How does a small protein grip a surface that is oily in the middle and charged at the edges? The target, a cyclic nucleotide-binding domain-containing protein from Comamonadaceae, presents a largely helical patch of leucine, isoleucine and aromatic side chains, bordered by arginine, aspartate and glutamine. A binder must cover the first group without stranding the second away from water.

Target sequence: MSEKLLGLALAFAHPIDPETPANALTDAQWAALAGYLVQIPLVEAEILFQRRRQERSLYFIETGRVHIHYENDKGAIRAALVSAGSLFGEASFLGNLPRQATAQVAAAGRAWQLSRLKFTELYTRQPDLALQIIQLAGTTLAQRARNARRRPAIA

Starting 94-residue minibinder: GKRSKALIRLLALFFLVAAKFADLNAKDFLKEVKKYLSSKKAPKVFKKAFEEIEKTLSDEEIEEIAEILLEVYREFKNSEKFVKAINKQFEKYS

Modelled complex:
Amino acid sequence: MSEKLLGLALAFAHPIDPETPANALTDAQWAALAGYLVQIPLVEAEILFQRRRQERSLYFIETGRVHIHYENDKGAIRAALVSAGSLFGEASFLGNLPRQATAQVAAAGRAWQLSRLKFTELYTRQPDLALQIIQLAGTTLAQRARNARRRPAIA
Amino acid sequence: GKRSKALIRLLALFFLVAAKFADLNAKDFLKEVKKYLSSKKAPKVFKKAFEEIEKTLSDEEIEEIAEILLEVYREFKNSEKFVKAINKQFEKYS
């Protein structure tokens, strides 16, 4: 069980994107997190979630790549790529907002899902780890806000 | 990276200030954050982090982040364990 997330922990120790926030979990924290995550296969072209949907899970990418895309006010398609060692879904996970963009698999691989139900269990039982997850998601949100020019407060 | 550390410190700063001011809207909350940063009590690391963030994010983006983090704090503030975890993290910057 504790070895379940070794691949994920390794990916987050050596993220593909050098701009990934430095707040990586320890090996012990990855082991503790294992009981709260569900493995999700990344199947090329599959839609993981759609813009405007009410879904709040946080996703951690072990292998593969995911496109995050939406159409802005001017009708232009905006897209970003999220790779191994990074997370996505952070805005709705933190802010209780509809999805701000669509997540679609760009390259096959493996991700891990943290639902809000499981996150509630996590913060009750392991509040220090829950705070680390909030910080990782929050720093990711802040870093991406500058680049995306998105309107996260708009549903 | 330098920006990455500034973001981590920004979040710690926001949770620290939220302990007293979580019921404010984001604009008024940020006024209290700036007031704290101007005081003699504020560690220099928080002031430097906020200055760095202001160079890279617009006022509107900072307000949106503050709004989300206030919602997070309000959701969990009644958890003694969560509040203790936040206070423990602040000790890292004292």
């Amino acid at each position: 069980m504790s070895e379940k997330l070794l691949g994920l922990a390794l990916a987050f120790a050596h993220p593909i994107d050098p701009e990934t926030p430095a707040n990586a979990l320890t090996d012990a924290q990855w082991a503790a997190l294992a009981g709260y995550l569900v493995q999700i296969p990344l199947v090329e072209a599959e839609i993981l979630f759609q813009r405007r949907r009410q879904e709040r899970s946080l996703y951690f990418i072990e292998t593969g790549r995911v496109h995050i895309h939406y159409e802005n006010d001017k009708g232009a398609i905006r897209a970003a790529l999220v790779s191994a060692g990074s997370l996505f879904g952070e805005a709705s996970f933190l802010g209780n907002l509809p999805r701000q963009a669509t997540a679609q698999v760009a390259a096959a691989g493996r991700a891990w899902q943290l639902s809000r139900l499981k996150f509630t269990e996590l913060y009750t039982r392991q509040p220090d780890l829950a705070l680390q997850i909030i910080q990782l998601a929050g720093t990711t949100l802040a870093q991406r806000a500058r680049n995306a020019r998105r309107r996260p407060a708009i549903a | 990276g330098k920006r990455s550390k500034a973001l981590i410190r920004l979040l710690a700063l926001f949770f620290l200030v939220a302990a007293k001011f979580a019921d404010l809207n984001a604009k008024d909350f940020l006024k209290e954050v700036k007031k704290y940063l101007s005081s003699k009590k504020a560690p220099k690391v928080f002031k430097k982090a906020f200055e760095e963030i202001e160079k890279t994010l617009s006022d509107e983006e900072i307000e949106e982040i503050a709004e989300i983090l206030l919602e997070v704090y309000r959701e969990f503030k009644n958890s003694e364990k969560f509040v203790k975890a936040i206070n423990k993290q602040f000790e890292k910057y004292s």

All structures and outcomes here are computed predictions, plausible but untested by experiment. Each mutant carries substitutions in the binder and is compared with the best design so far, called the reference.

## Mutant 1

What does trimming a carbon from helix 3 with Ile53Val do?

Result: The mutant ranks higher and becomes the reference. Neither side chain keeps contact with the target, so the interface offers no explanation.

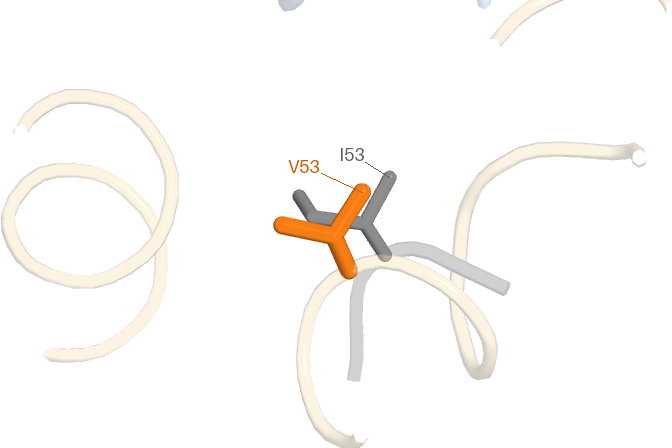
Ile53Val, with the old side chain gray and the new orange; target residues, blue in other close-ups, are too distant to appear. Only one of the repeated predictions is pictured each time, with dashes for its possible hydrogen bonds; the text counts only contacts that most of the models share.

## Mutant 2

What follows from Phe76Asn in helix 4 together with Gln89Ala in helix 5?

Result: The pair is predicted to be very damaging. In the reference, Phe76 rests against target Phe119 and Tyr123, while Gln89 hydrogen-bonds to target Gln135. The mutant cannot be placed reliably, and either loss could be responsible.

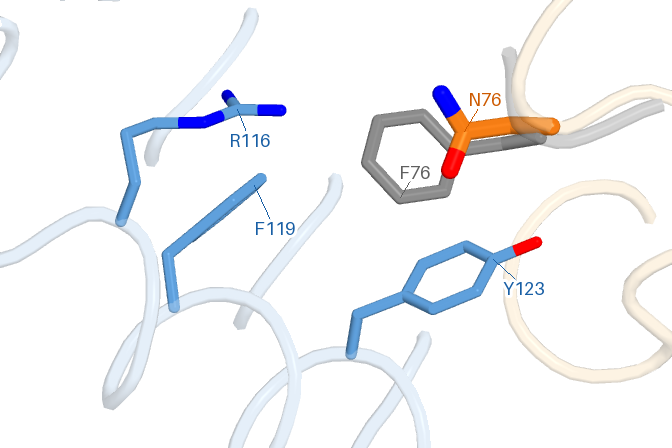
Phe76Asn, overlaid on the reference pose, with target Arg116, Phe119 and Tyr123.

## Mutant 3

How do Ser4Met in helix 1 and Glu71Ser in helix 4 fare together?

Result: They rank lower. Met4 reaches target Pro21 and Thr139, but binder Ile8 loses its hold on that threonine. Position 71 only grazes the target before and after. The two effects cannot be separated.

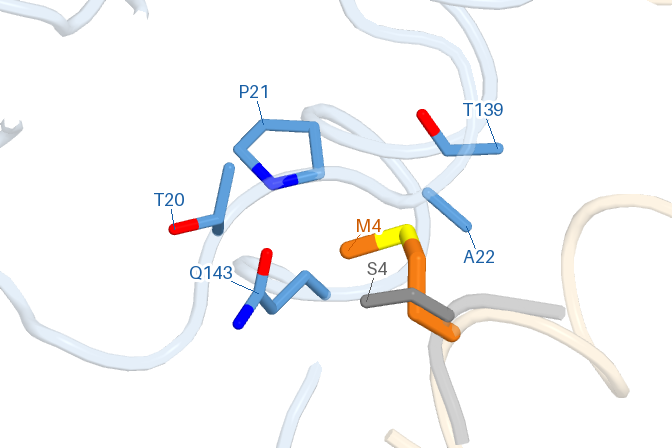
Ser4Met beside target Thr20, Pro21, Ala22, Thr139 and Gln143.

## Mutant 4

What happens when Ile68Asp adds a charge to helix 4?

Result: The design is predicted to bind far worse. Ile68 lies against target Leu94 and Leu141, and with aspartate no dependable pose emerges. Burying a carboxylate among leucines probably costs too much hydration.

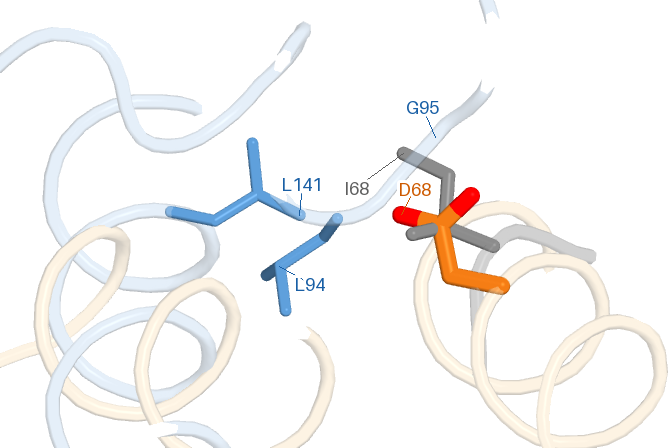
Ile68Asp, overlaid on the reference pose, with target Leu94, Gly95 and Leu141.

## Mutant 5

Phe15Tyr adds a hydroxyl in helix 1; what is the effect?

Result: It is predicted to be very harmful. Phe15 meets target Leu131 and Ile134, whereas the mutant's placement is uncertain. Those side chains cannot hydrogen-bond, so the hydroxyl may lack a partner, or room.

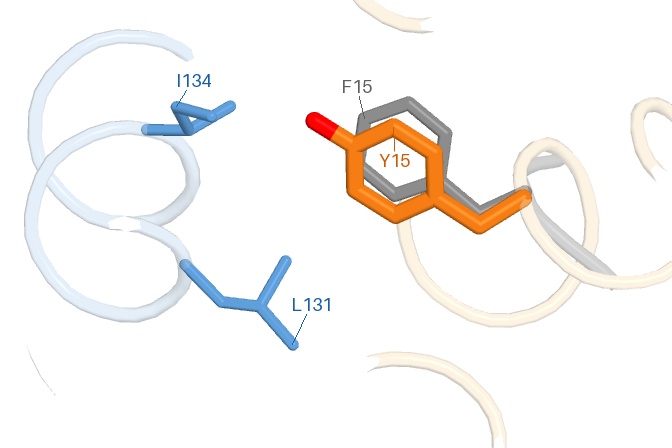
Phe15Tyr with target Leu131 and Ile134.

## Mutant 6

How does exchanging amide for acid, Gln89Glu, play out?

Result: This mutant ranks lower. The hydrogen bond to target Gln135 survives, but packing against target Leu131 disappears, as does binder Ala85's contact with target Asp128. A charge probably suits this greasy border less well.

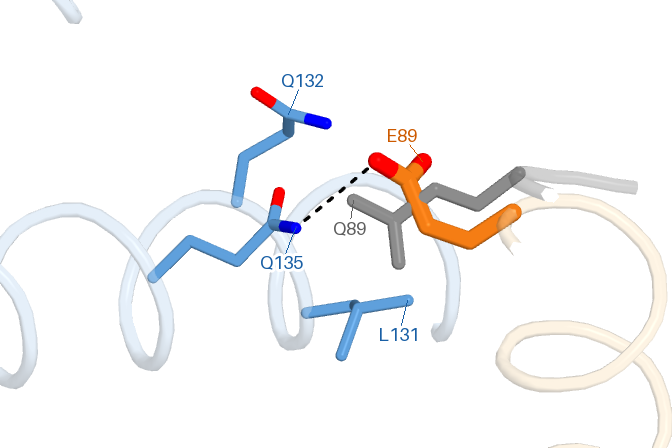
Gln89Glu with target Leu131, Gln132 and Gln135.

## Mutant 7

What about shortening an acid with Glu71Asp?

Result: It is predicted to be tolerated, ranking about level, and the reference stays. Either acid merely brushes target Gly95 and Asn96. Elsewhere, contacts gained around target Arg146 may offset those lost at Tyr123 and Thr139.

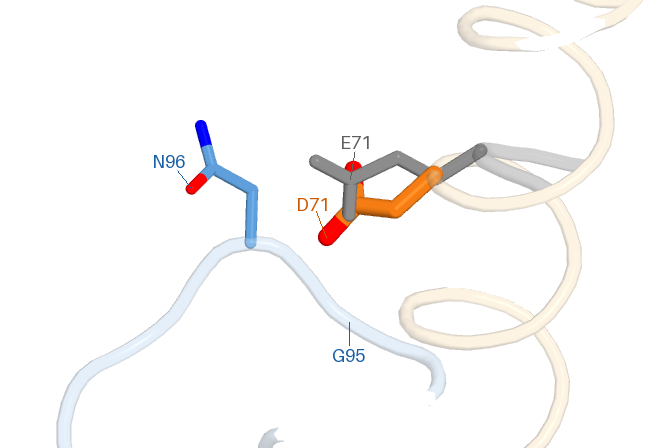
Glu71Asp near target Gly95 and Asn96.

## Mutant 8

Where do Val72Ile and Glu75Arg, both in helix 4, leave the design?

Result: It ranks far lower, with no trustworthy pose. Val72 fits against target Leu94 and Ile134, and Glu75 forms a salt bridge with target Arg116. Charge repulsion is a likely cause, but crowding by isoleucine could also contribute.

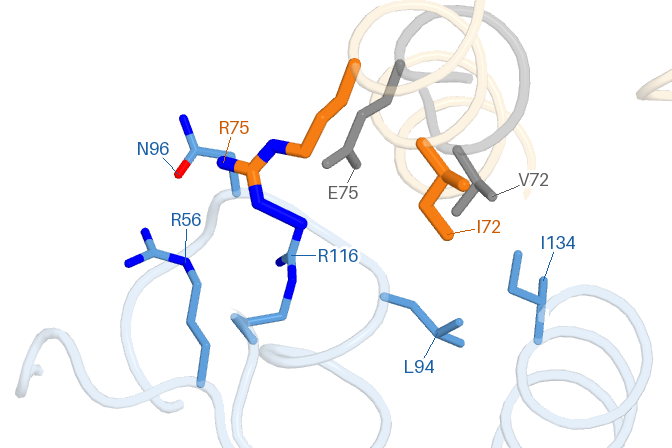
Val72Ile and Glu75Arg with target Arg56, Leu94, Asn96, Arg116 and Ile134.

## Mutant 9

What does Leu57Arg do in the loop before helix 4?

Result: Predicted binding is much worse. Leucine lies along target Arg146; arginine instead hydrogen-bonds to the backbone of target Ala142, and distant contacts with target Tyr123 are lost. Positive charge may be unwelcome beside the target's arginines.

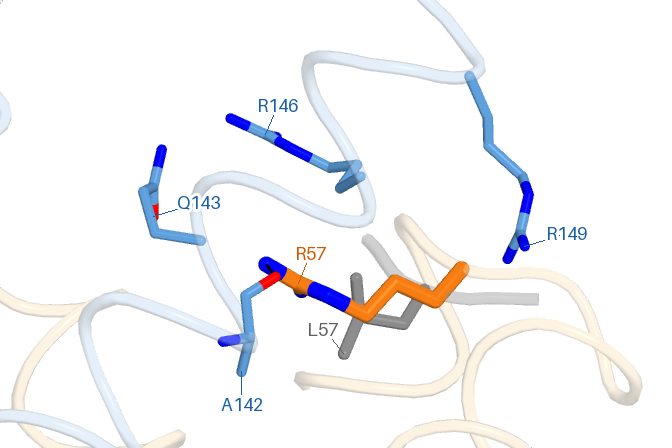
Leu57Arg with target Ala142, Gln143, Arg146 and Arg149.

## Mutant 10

How does an unbranched side chain, Leu69Met, suit helix 4?

Result: It is predicted to be highly advantageous and joins Val53 in the reference. Leucine has no lasting target contact, and methionine only skims target Ile134. So light a touch hardly explains the gain, though methionine's flexibility might improve packing behind the interface.

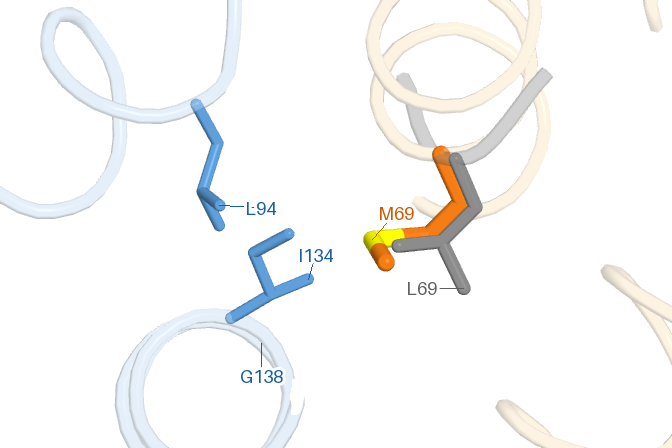
Leu69Met with target Leu94, Ile134 and Gly138.

## Mutant 11

What comes of Ser79Met, in the loop after helix 4, combined with Gln89Leu?

Result: The combination ranks far lower. The original hydrogen bonds, to target Tyr123 and Gln135 respectively, vanish and the binder sits differently. Met79 now meets target Gln100 and Ile154, while Leu89 has no stable partner. Either polar residue may help set the orientation.

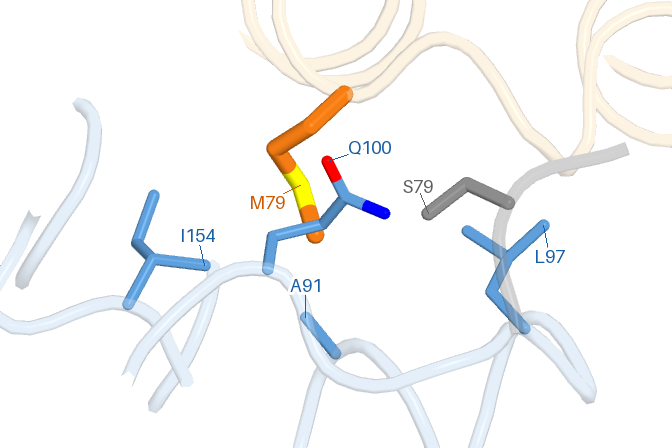
Ser79Met, with the old binder overlaid on the new pose, near target Ala91, Leu97, Gln100 and Ile154.

## Mutant 12

And Leu7Ile in helix 1, paired with Ser94Ala at the binder's end?

Result: The pair is predicted to be helpful, and both enter the reference. Ile7 keeps leucine's contacts with target Thr139 and Ala142 and adds Gln143, although binder Leu11 and Thr56 lose contacts. Binder residue 94 stays off the target, but neither substitution can be credited alone.

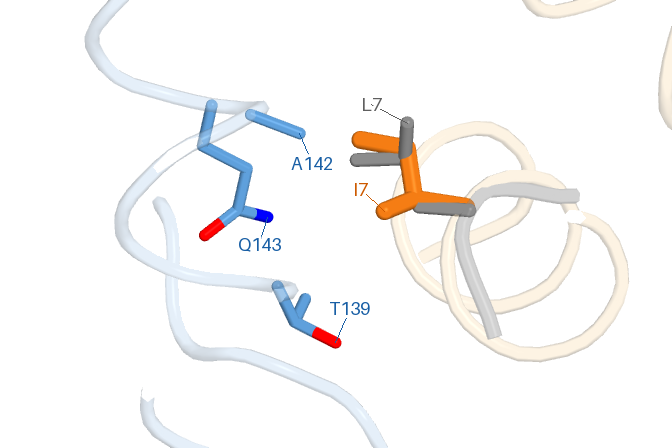
Leu7Ile with target Thr139, Ala142 and Gln143.

## Mutant 13

What does removing a charge from helix 1 with Lys5Asn do?

Result: It is predicted to be harmless, ranking about the same, and is not kept. Neither residue engages the target steadily, and a new contact between binder Leu11 and target Gln135 brings no evident benefit.

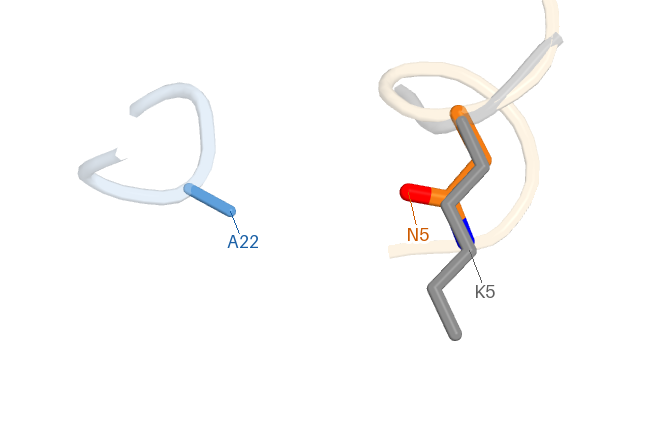
Lys5Asn near target Ala22.

## Mutant 14

How does helix 5 respond to Phe82Leu?

Result: The mutant is predicted to bind much worse. The ring spans target Tyr123, Leu131 and Ile134, and leucine yields no convincing pose. Though still hydrophobic, it probably cannot fill the same space.

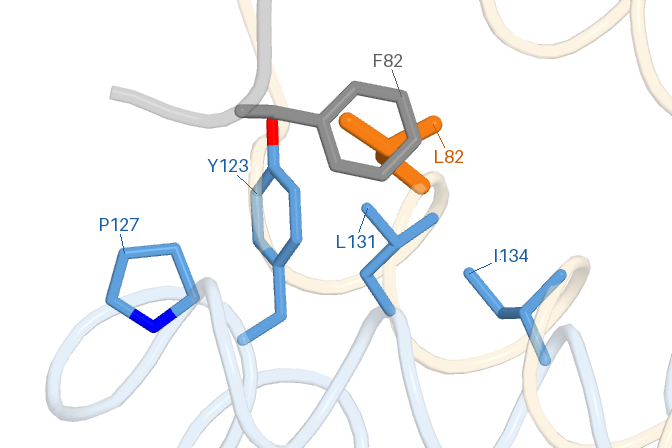
Phe82Leu, overlaid on the reference pose, with target Tyr123, Pro127, Leu131 and Ile134.

## Mutant 15

What follows from a longer polar side chain, Ser4Gln?

Result: The ranking is essentially unchanged, and the reference stands. Glutamine retains serine's hydrogen bond to the backbone of target Ala22 and adds packing against Pro21 and Gln143. Extra contact need not mean a better design.

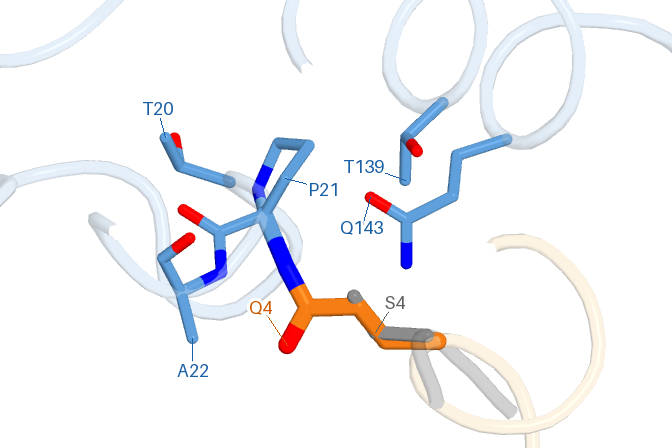
Ser4Gln with target Thr20, Pro21, Ala22, Thr139 and Gln143.

## Mutant 16

What if Leu11Gly shrinks a residue in helix 1 while Phe76Trp enlarges one in helix 4?

Result: Together they are predicted to be severely damaging, leaving the pose unresolved. Leu11 covers target Gly138, and Phe76 adjoins target Phe119 and Tyr123. Glycine may leave a hole or loosen its helix, and tryptophan may not fit; either could suffice.

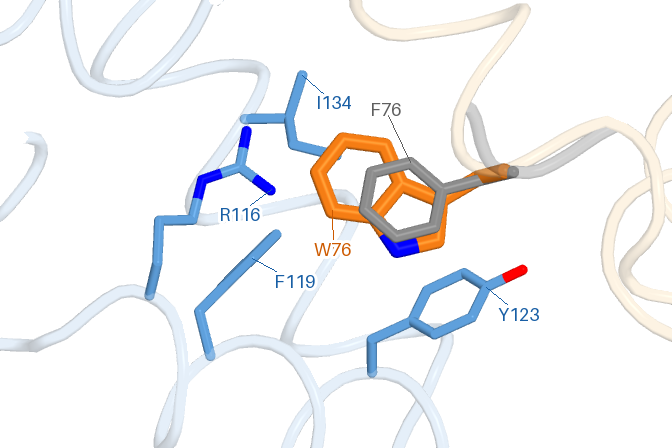
Phe76Trp, overlaid on the reference pose, with target Arg116, Phe119, Tyr123 and Ile134.

## Mutant 17

How does Glu71Pro compare with the reference?

Result: It ranks far lower. Glu71 scarcely reaches target Gly95 and Asn96, yet the mutant has no reliable placement. Since aspartate is tolerated here, the likely problem is proline disrupting the backbone of helix 4.

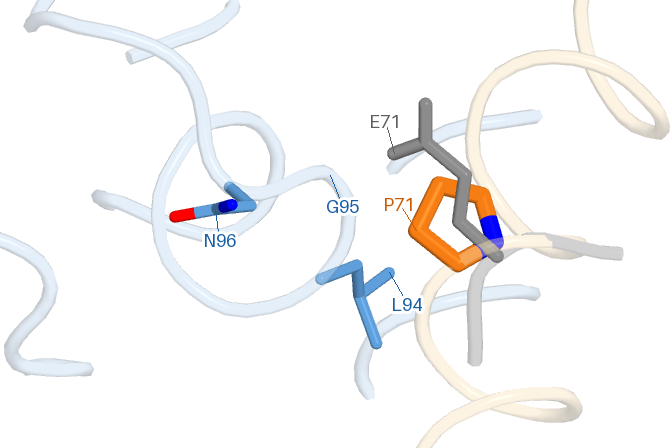
Glu71Pro with target Leu94, Gly95 and Asn96.

## What does this target want?

The best design carries Ile53Val, Leu69Met, Leu7Ile and Ser94Ala. It ranks far above the start, and its interface is predicted with confidence.

Final sequence: GKRSKAIIRLLALFFLVAAKFADLNAKDFLKEVKKYLSSKKAPKVFKKAFEEVEKTLSDEEIEEIAEIMLEVYREFKNSEKFVKAINKQFEKYA

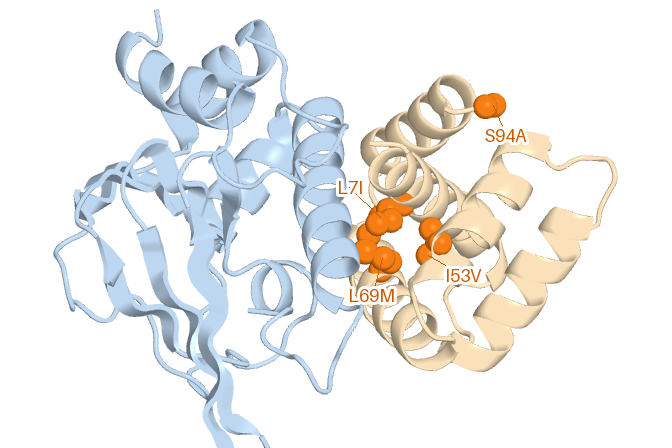
The final complex, with the target pale blue, the binder pale orange and the substituted side chains as orange spheres.

The predictions favor a closely fitted hydrophobic center. Binder positions 15, 76 and 82 present phenylalanines to the patch formed by target Phe119, Tyr123, Leu131 and Ile134. Aliphatic residues at binder positions 68 and 72 cover target Leu94, with methionine preferred over leucine at neighboring 69, while those at 7 and 11 lie along target Gly138 to Gln143.

Around that center, the favored design pairs binder Glu75 with target Arg116 and binder Lys88 with target Asp128. It keeps neutral hydrogen-bonding groups at binder positions 79 and 89 and leucine at 57, with some latitude at 4, 5 and 71. The predictions argue against an acid at 68 or 89, arginine at 57, tyrosine at 15, leucine at 82 and proline within helix 4. The requirements at 11, 72, 75, 76 and 79 are less certain, because those positions change only in pairs.